Mutating a minibinder against bacterial 1-deoxy-D-xylulose-5-phosphate synthase

This site on bacterial 1-deoxy-D-xylulose-5-phosphate synthase poses a mixed chemical problem. It consists mostly of loops, where hydrophobic side chains lie among charged groups and exposed backbone. A binder has to cover the greasy parts without leaving the polar ones stripped of water and short of partners.

Target sequence: MNDGFESLPKEFVKSKSRIMYIENKSGGLEGDARIGRVYFSKTGKTLYYKGRKFKSLKGIGFKSNYYDVDTGDEFWISGPRKDKNDRLYGGNKGVTIDDDVLVEYKELIK

Starting binder, 73 residues in three helices: SRQEEIDYLKVVLQVIKRKKNQVESGKLSEKEVKELMAIMKEEIGVTLKDKDEALRHLGNMIRNTENQIKALQ

Backbone model:
């Protein structure tokens, strides 16, 4: 059993979730990137991943589409590609697959 | 609301300032600076010759965003 399951904030209980590509862009055009489970608020306007809440940059970012509401850090959050070419720039860096989504993710991109 | 727009513009300002600082500090390689300039051409329609032009344009964006915030306050 994977003990990596994370407790959800109240507003995300029973919310929809997706396996997503999540890249932290705050350090440059490429950064730490993960495949993980992202939860959507009831309105879909707020995303949740691993203790961070995100809102849309509304098209203003530099190949970043969301920001962490607490820190202002830029992120790129998108549906994972089947060809695994998820990085917009710096495509030879690795992508970490969160343990709790590994099996589902491999099936999703098969 | 007016306050929500101000809050959003402050995030936009933080984003632009962060990028400018990354270019200024040399934390971006020459390749990464070229990639940033290509992104700026693609997303905002500016063609930039070099790092100095990129920095000047980012500075202009900062001032414009600051002016927008002031206009709402």

At the outset, all three binder helices contribute side chains around target Phe62. Helix 1 also hydrogen bonds to the target's backbone and pairs with its Glu74, while helix 2 meets target Leu29, Lys63 and Tyr89. Each step mutates the incumbent, the best design so far. Structures and outcomes alike come from computational prediction, and none has been measured.

1. R18H is predicted to diminish binding. Binder Arg18, on helix 1, rests against target Ser26, hydrogen bonds to the backbone of Gly72 and forms a salt bridge with Glu74. The histidine variant cannot be placed reliably, probably because a short, mostly neutral ring replaces neither arginine's reach nor its charge. The starting design remains the incumbent.

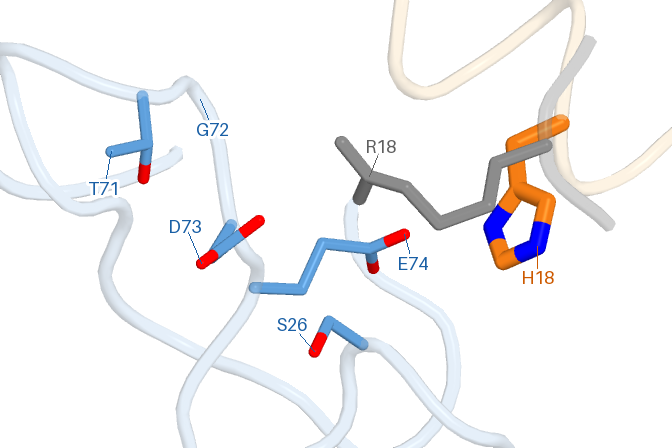
R18H near target Ser26, Gly72 and Glu74, with the old side chain in gray, the new one in orange and target residues in blue. In every panel, a dashed line is a polar contact in that particular model; a bond that most other predictions lack is treated as absent in the text.

2. With Q22E, predicted affinity decreases. Binder Gln22, further along helix 1, hydrogen bonds to the backbone of target Ser26, whereas glutamate leaves the binding mode uncertain. The two side chains have nearly the same shape, which points to the lost amide donor or the added negative charge. Gln22 stays.

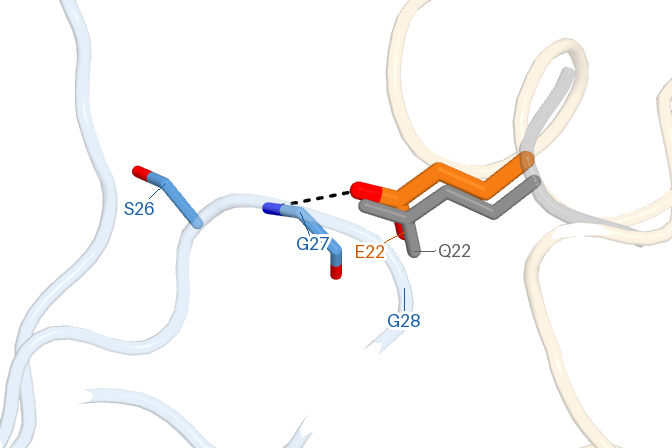
Q22E beside target Ser26, Gly27 and Gly28.

3. I44L is predicted to boost binding. Neither isoleucine nor leucine at this helix 2 position keeps a steady contact with the target, so the contacts do not explain the gain. Leucine's greater preference for helices, or a better fit within the binder, may contribute. This variant becomes the incumbent.

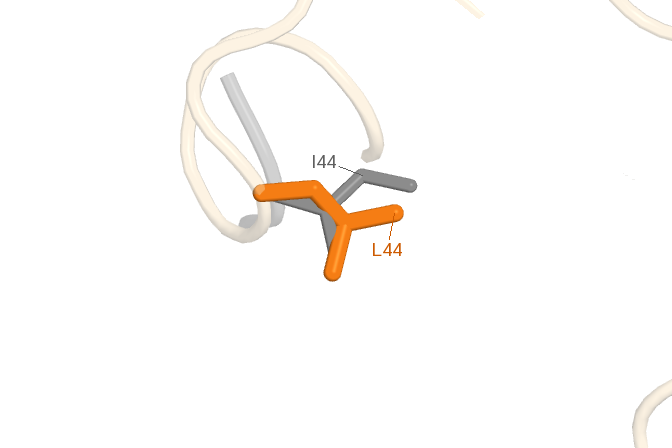
I44L, with no target residue close enough to be drawn.

4. Predicted affinity decreases sharply with V11F. Binder Val11, on helix 1, lies against Tyr67 in a target strand. Two aromatic rings can pair well, but the phenylalanine variant has no dependable placement, suggesting too little room for a second ring. The incumbent keeps Val11.

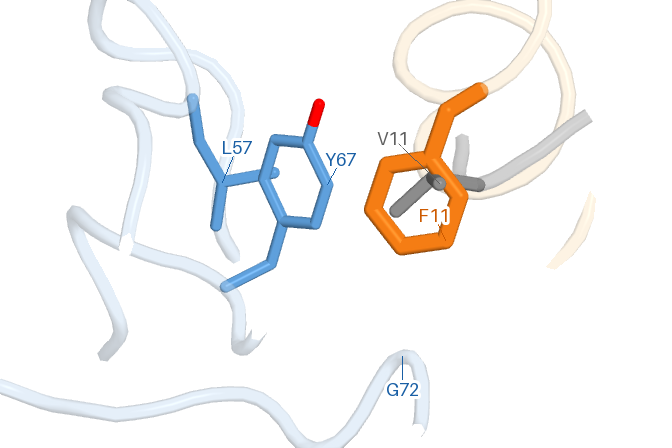
V11F near target Leu57, Tyr67 and Gly72.

5. V15I leaves predicted affinity essentially unchanged. Binder Val15, on helix 1, touches target Phe62 and Glu74. Isoleucine keeps both and extends to target Leu57, while binder Arg18 loses its packing against target Ser26. The gain and loss may cancel, and the mutation is not carried forward.

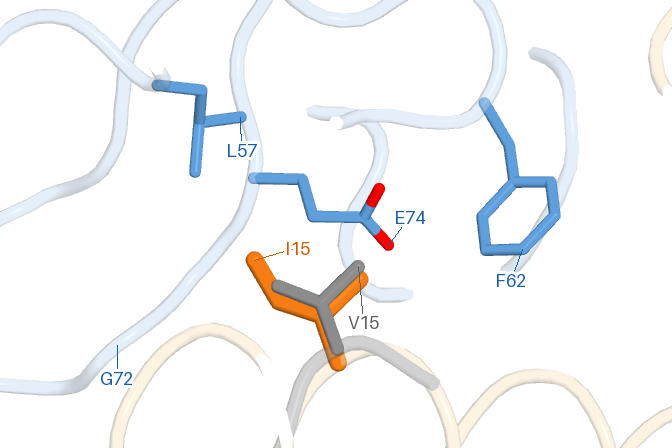
V15I among target Leu57, Phe62 and Glu74.

6. Q14S is predicted to diminish binding. From helix 1, binder Gln14 hydrogen bonds to the backbone of target Thr71. With serine, the complex is poorly defined. A hydroxyl can also form hydrogen bonds, but on so short a side chain it probably cannot span the gap. Gln14 is retained.

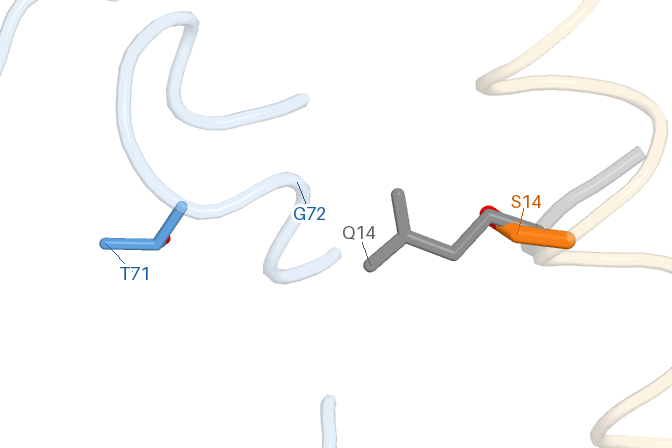
Q14S beside target Thr71 and Gly72.

7. V12R brings a large decrease in predicted affinity. Binder Val12, on helix 1, makes a hydrophobic contact with target Ile60, and no convincing arrangement emerges once it is replaced. Arginine's bulk may be responsible, as may its positive charge near Ile60 and target Lys58. The incumbent stands.

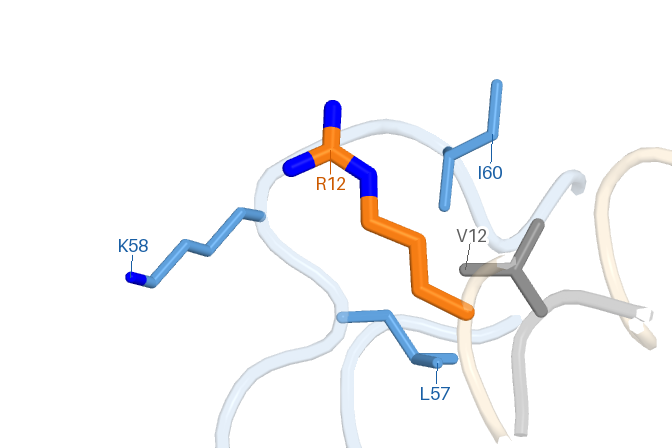
V12R near target Leu57, Lys58 and Ile60.

8. V11M is predicted to diminish binding greatly. Where binder Val11 sits against target Tyr67, methionine gives no trustworthy geometry. Methionine is hydrophobic and flexible, yet it fares much as phenylalanine does, so the position seems to need valine's compact, branched shape. The mutation is dropped.

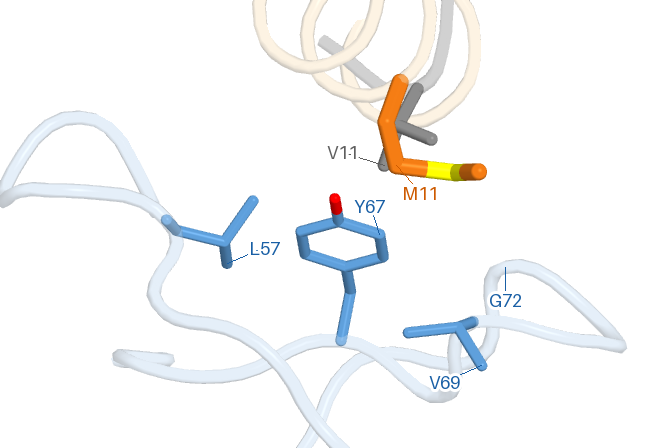
V11M with target Leu57, Tyr67, Val69 and Gly72.

9. With V15N, predicted affinity decreases steeply. Binder Val15 packs against target Phe62 and Glu74, but the asparagine variant fails to settle on the target. Because the change in size is modest, the likelier cost is burying a polar amide against the aromatic ring, perhaps along with a less stable helix. Val15 stays.

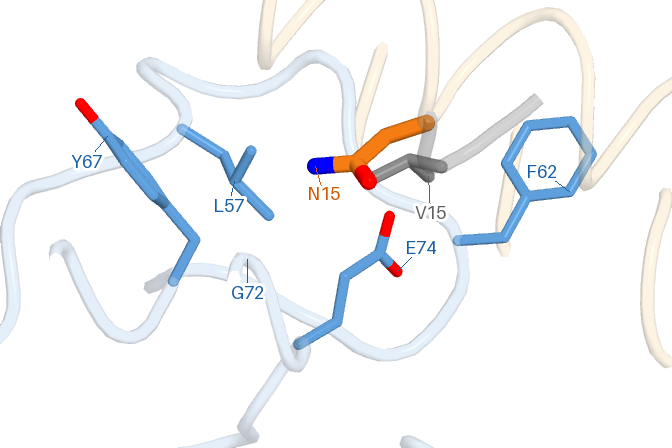
V15N among target Leu57, Phe62, Tyr67 and Glu74.

10. Predicted affinity decreases with R18S. The contacts of binder Arg18 with target Ser26, Gly72 and Glu74 give way to an uncertain interface. Serine, like histidine, lacks the length and dependable positive charge that appear to suit this acidic patch. The incumbent still carries I44L alone.

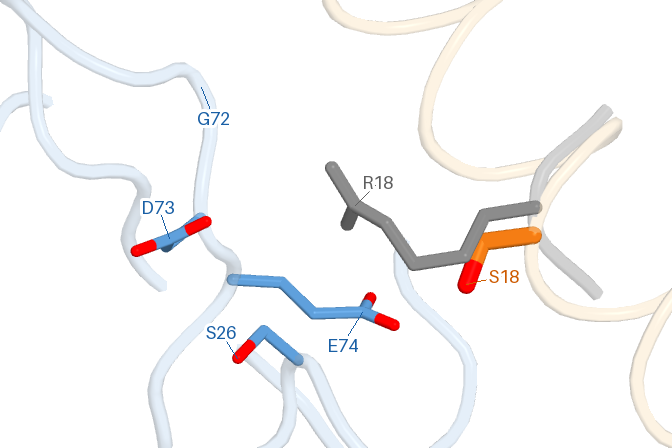
R18S near target Ser26, Gly72, Asp73 and Glu74.

11. L28F is predicted to boost binding greatly. Binder Leu28, in the loop between helices 1 and 2, only grazes target Gly28, whereas phenylalanine lies against both Gly28 and Leu29. Glycine leaves its backbone accessible, which plausibly suits a broad, flat ring. Elsewhere, binder Ile16 meets target Phe62, and target Glu74 gains packing from binder Arg18 and a salt bridge from binder Lys19. Binder Val12 leaves target Ile60, and binder Glu43 loses its salt bridge to target Lys63. Some of the benefit may therefore come from a wider resettling of the interface. I44L/L28F is the new incumbent.

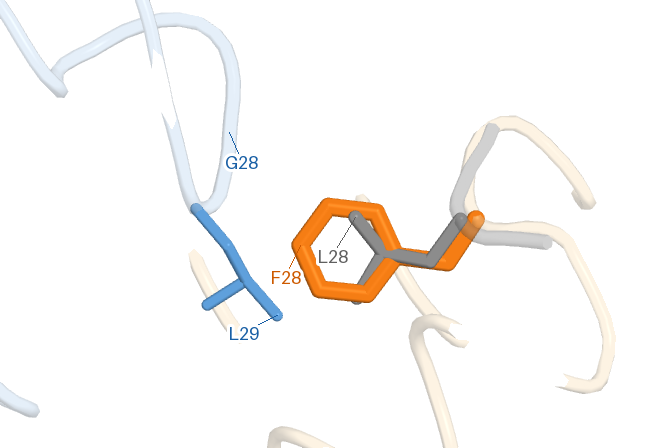
L28F beside target Gly28 and Leu29.

12. On this new background, Q22E sharply decreases predicted affinity. The hydrogen bond from binder Gln22 to the backbone of target Ser26 disappears, and glutamate finds no lasting partner. Binder Val12 regains target Ile60, but binder Ile16, Arg18 and Phe28 lose their packing against target Phe62, Glu74 and Gly28, respectively. Together with step 2, this suggests that the neutral amide helps hold the binder against the target loop. Gln22 is kept.

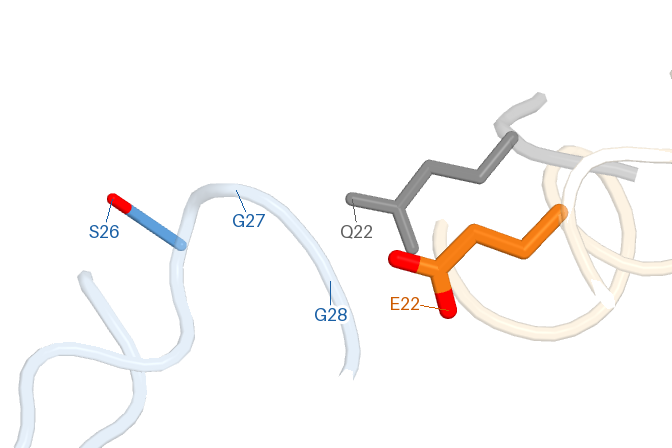
Q22E alongside target Ser26, Gly27 and Gly28.

13. V15H is predicted to diminish binding severely. Valine's fit against target Phe62 and Glu74 is replaced by a complex too uncertain to interpret. Histidine is both larger and more polar, and the asparagine result suggests that polarity is already costly here. The incumbent is unchanged.

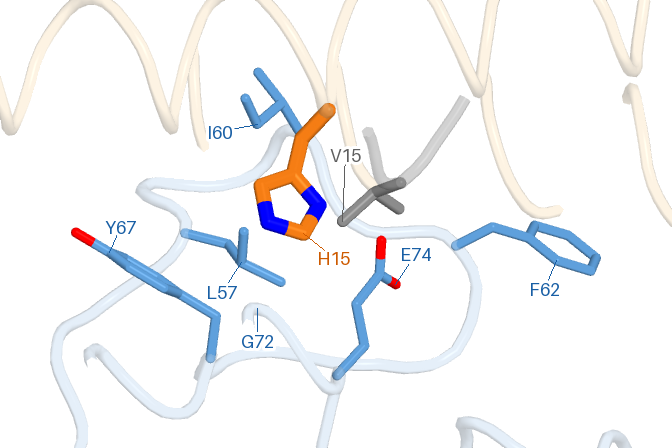
V15H among target Leu57, Ile60, Phe62, Tyr67 and Glu74.

14. When V15I is made in the I44L/L28F incumbent, predicted affinity decreases. Isoleucine again adds target Leu57 to the contacts with Phe62 and Glu74. Binder Val12 and Ile39 pick up target Ile60 and Leu29, respectively, and binder Glu43 recovers its salt bridge to target Lys63. However, binder Ile16 leaves target Phe62, and binder Arg18 no longer packs against target Ser26 or Glu74. The extra carbon, tolerated in step 5, seems to partly undo the arrangement that came with L28F. Val15 remains.

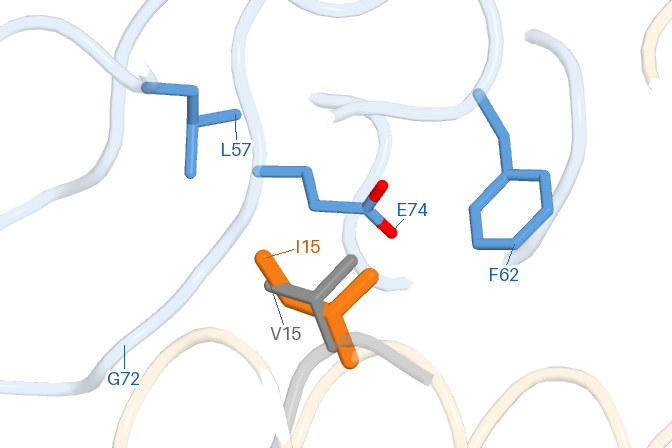
V15I near target Leu57, Phe62, Gly72 and Glu74.

15. A71S makes no appreciable difference to predicted affinity. The position lies near the end of binder helix 3, where neither alanine nor serine engages the target consistently, so the added hydroxyl presumably has little to influence. The mutation is not adopted.

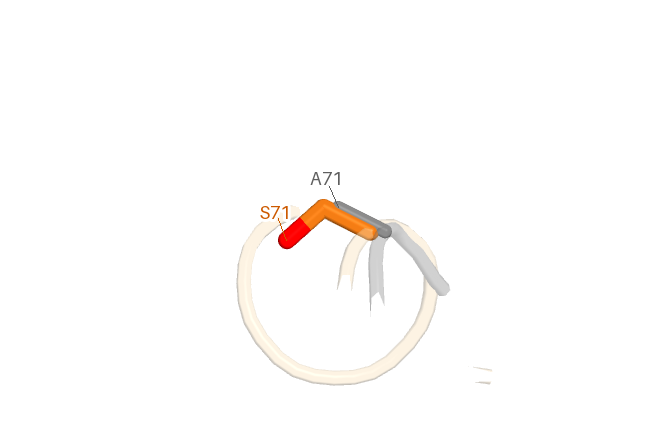
A71S, with no target residue near enough to show.

16. Predicted affinity decreases markedly with M40F. Binder Met40, on helix 2, belongs to the cluster around target Phe62, and the variant has no well-defined binding mode. Methionine can bend around a ring, while a rigid phenylalanine probably crowds the space that the target side chain needs. Met40 stays.

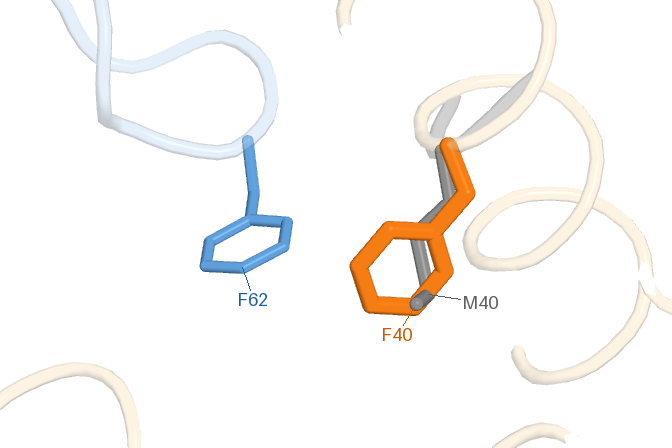
M40F beside target Phe62, with the variant laid onto the earlier design's pose.

17. Y8E is predicted to diminish binding strongly. Binder Tyr8, early in helix 1, hydrogen bonds to the backbone of target Leu57 and lies against Leu57 and Lys58. The glutamate variant cannot be positioned with any assurance. Although a carboxylate could in principle pair with that lysine, it apparently cannot make up for the lost ring and hydroxyl. Tyr8 is retained.

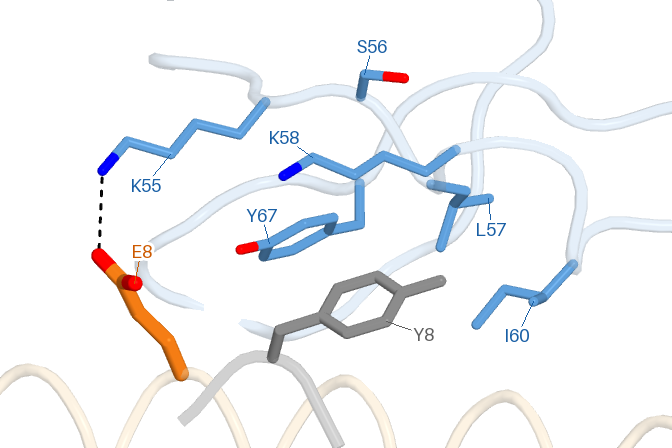
Y8E near target Lys55, Ser56, Leu57 and Lys58.

The best design overall is I44L/L28F, which has a confidently modelled interface and much higher predicted affinity than the start.

Final sequence: SRQEEIDYLKVVLQVIKRKKNQVESGKFSEKEVKELMAIMKEELGVTLKDKDEALRHLGNMIRNTENQIKALQ

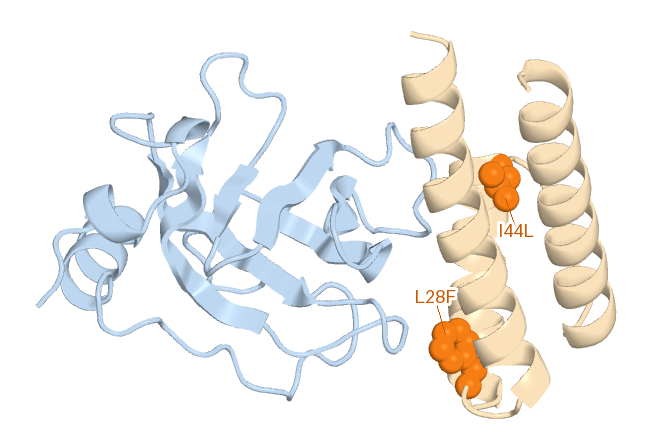
The whole final complex, with the target in pale blue, the binder in pale orange and the side chains changed by I44L/L28F as orange spheres.

The predictions favor a binder that surrounds target Phe62 with a close-fitting, largely hydrophobic pocket, lined here by binder Val15, Ile16, Leu36, Ile39, Met40 and Leu58. Small, nonpolar valine is preferred at binder position 15, and flexible methionine at 40. Binder position 11 likewise favors valine, against target Tyr67. Aromatic rings suit the positions that meet other stretches of loop: binder Tyr8 against target Leu57 and Lys58, and binder Phe28 against target Gly28 and Leu29. Leucine is favored at binder position 44, although it makes no steady target contact.

Around that pocket, the predictions favor long polar side chains. Binder Gln14 and Gln22 reach the target backbone at Thr71 and Ser26, respectively. In the final model, binder Arg18 pairs with target Asp73 and Glu74, and binder Lys19 with Glu74. Binder Glu42 pairs with target Lys63, and binder Glu43 hydrogen bonds to the adjoining backbone, though no step tests positions 19, 42 or 43.

The changes to avoid in the binder, on these predictions, are added bulk at 11, bulk or polarity at 15, a rigid ring at 40, arginine at 12, glutamate at 8 or 22, and shorter side chains at 14 or 18.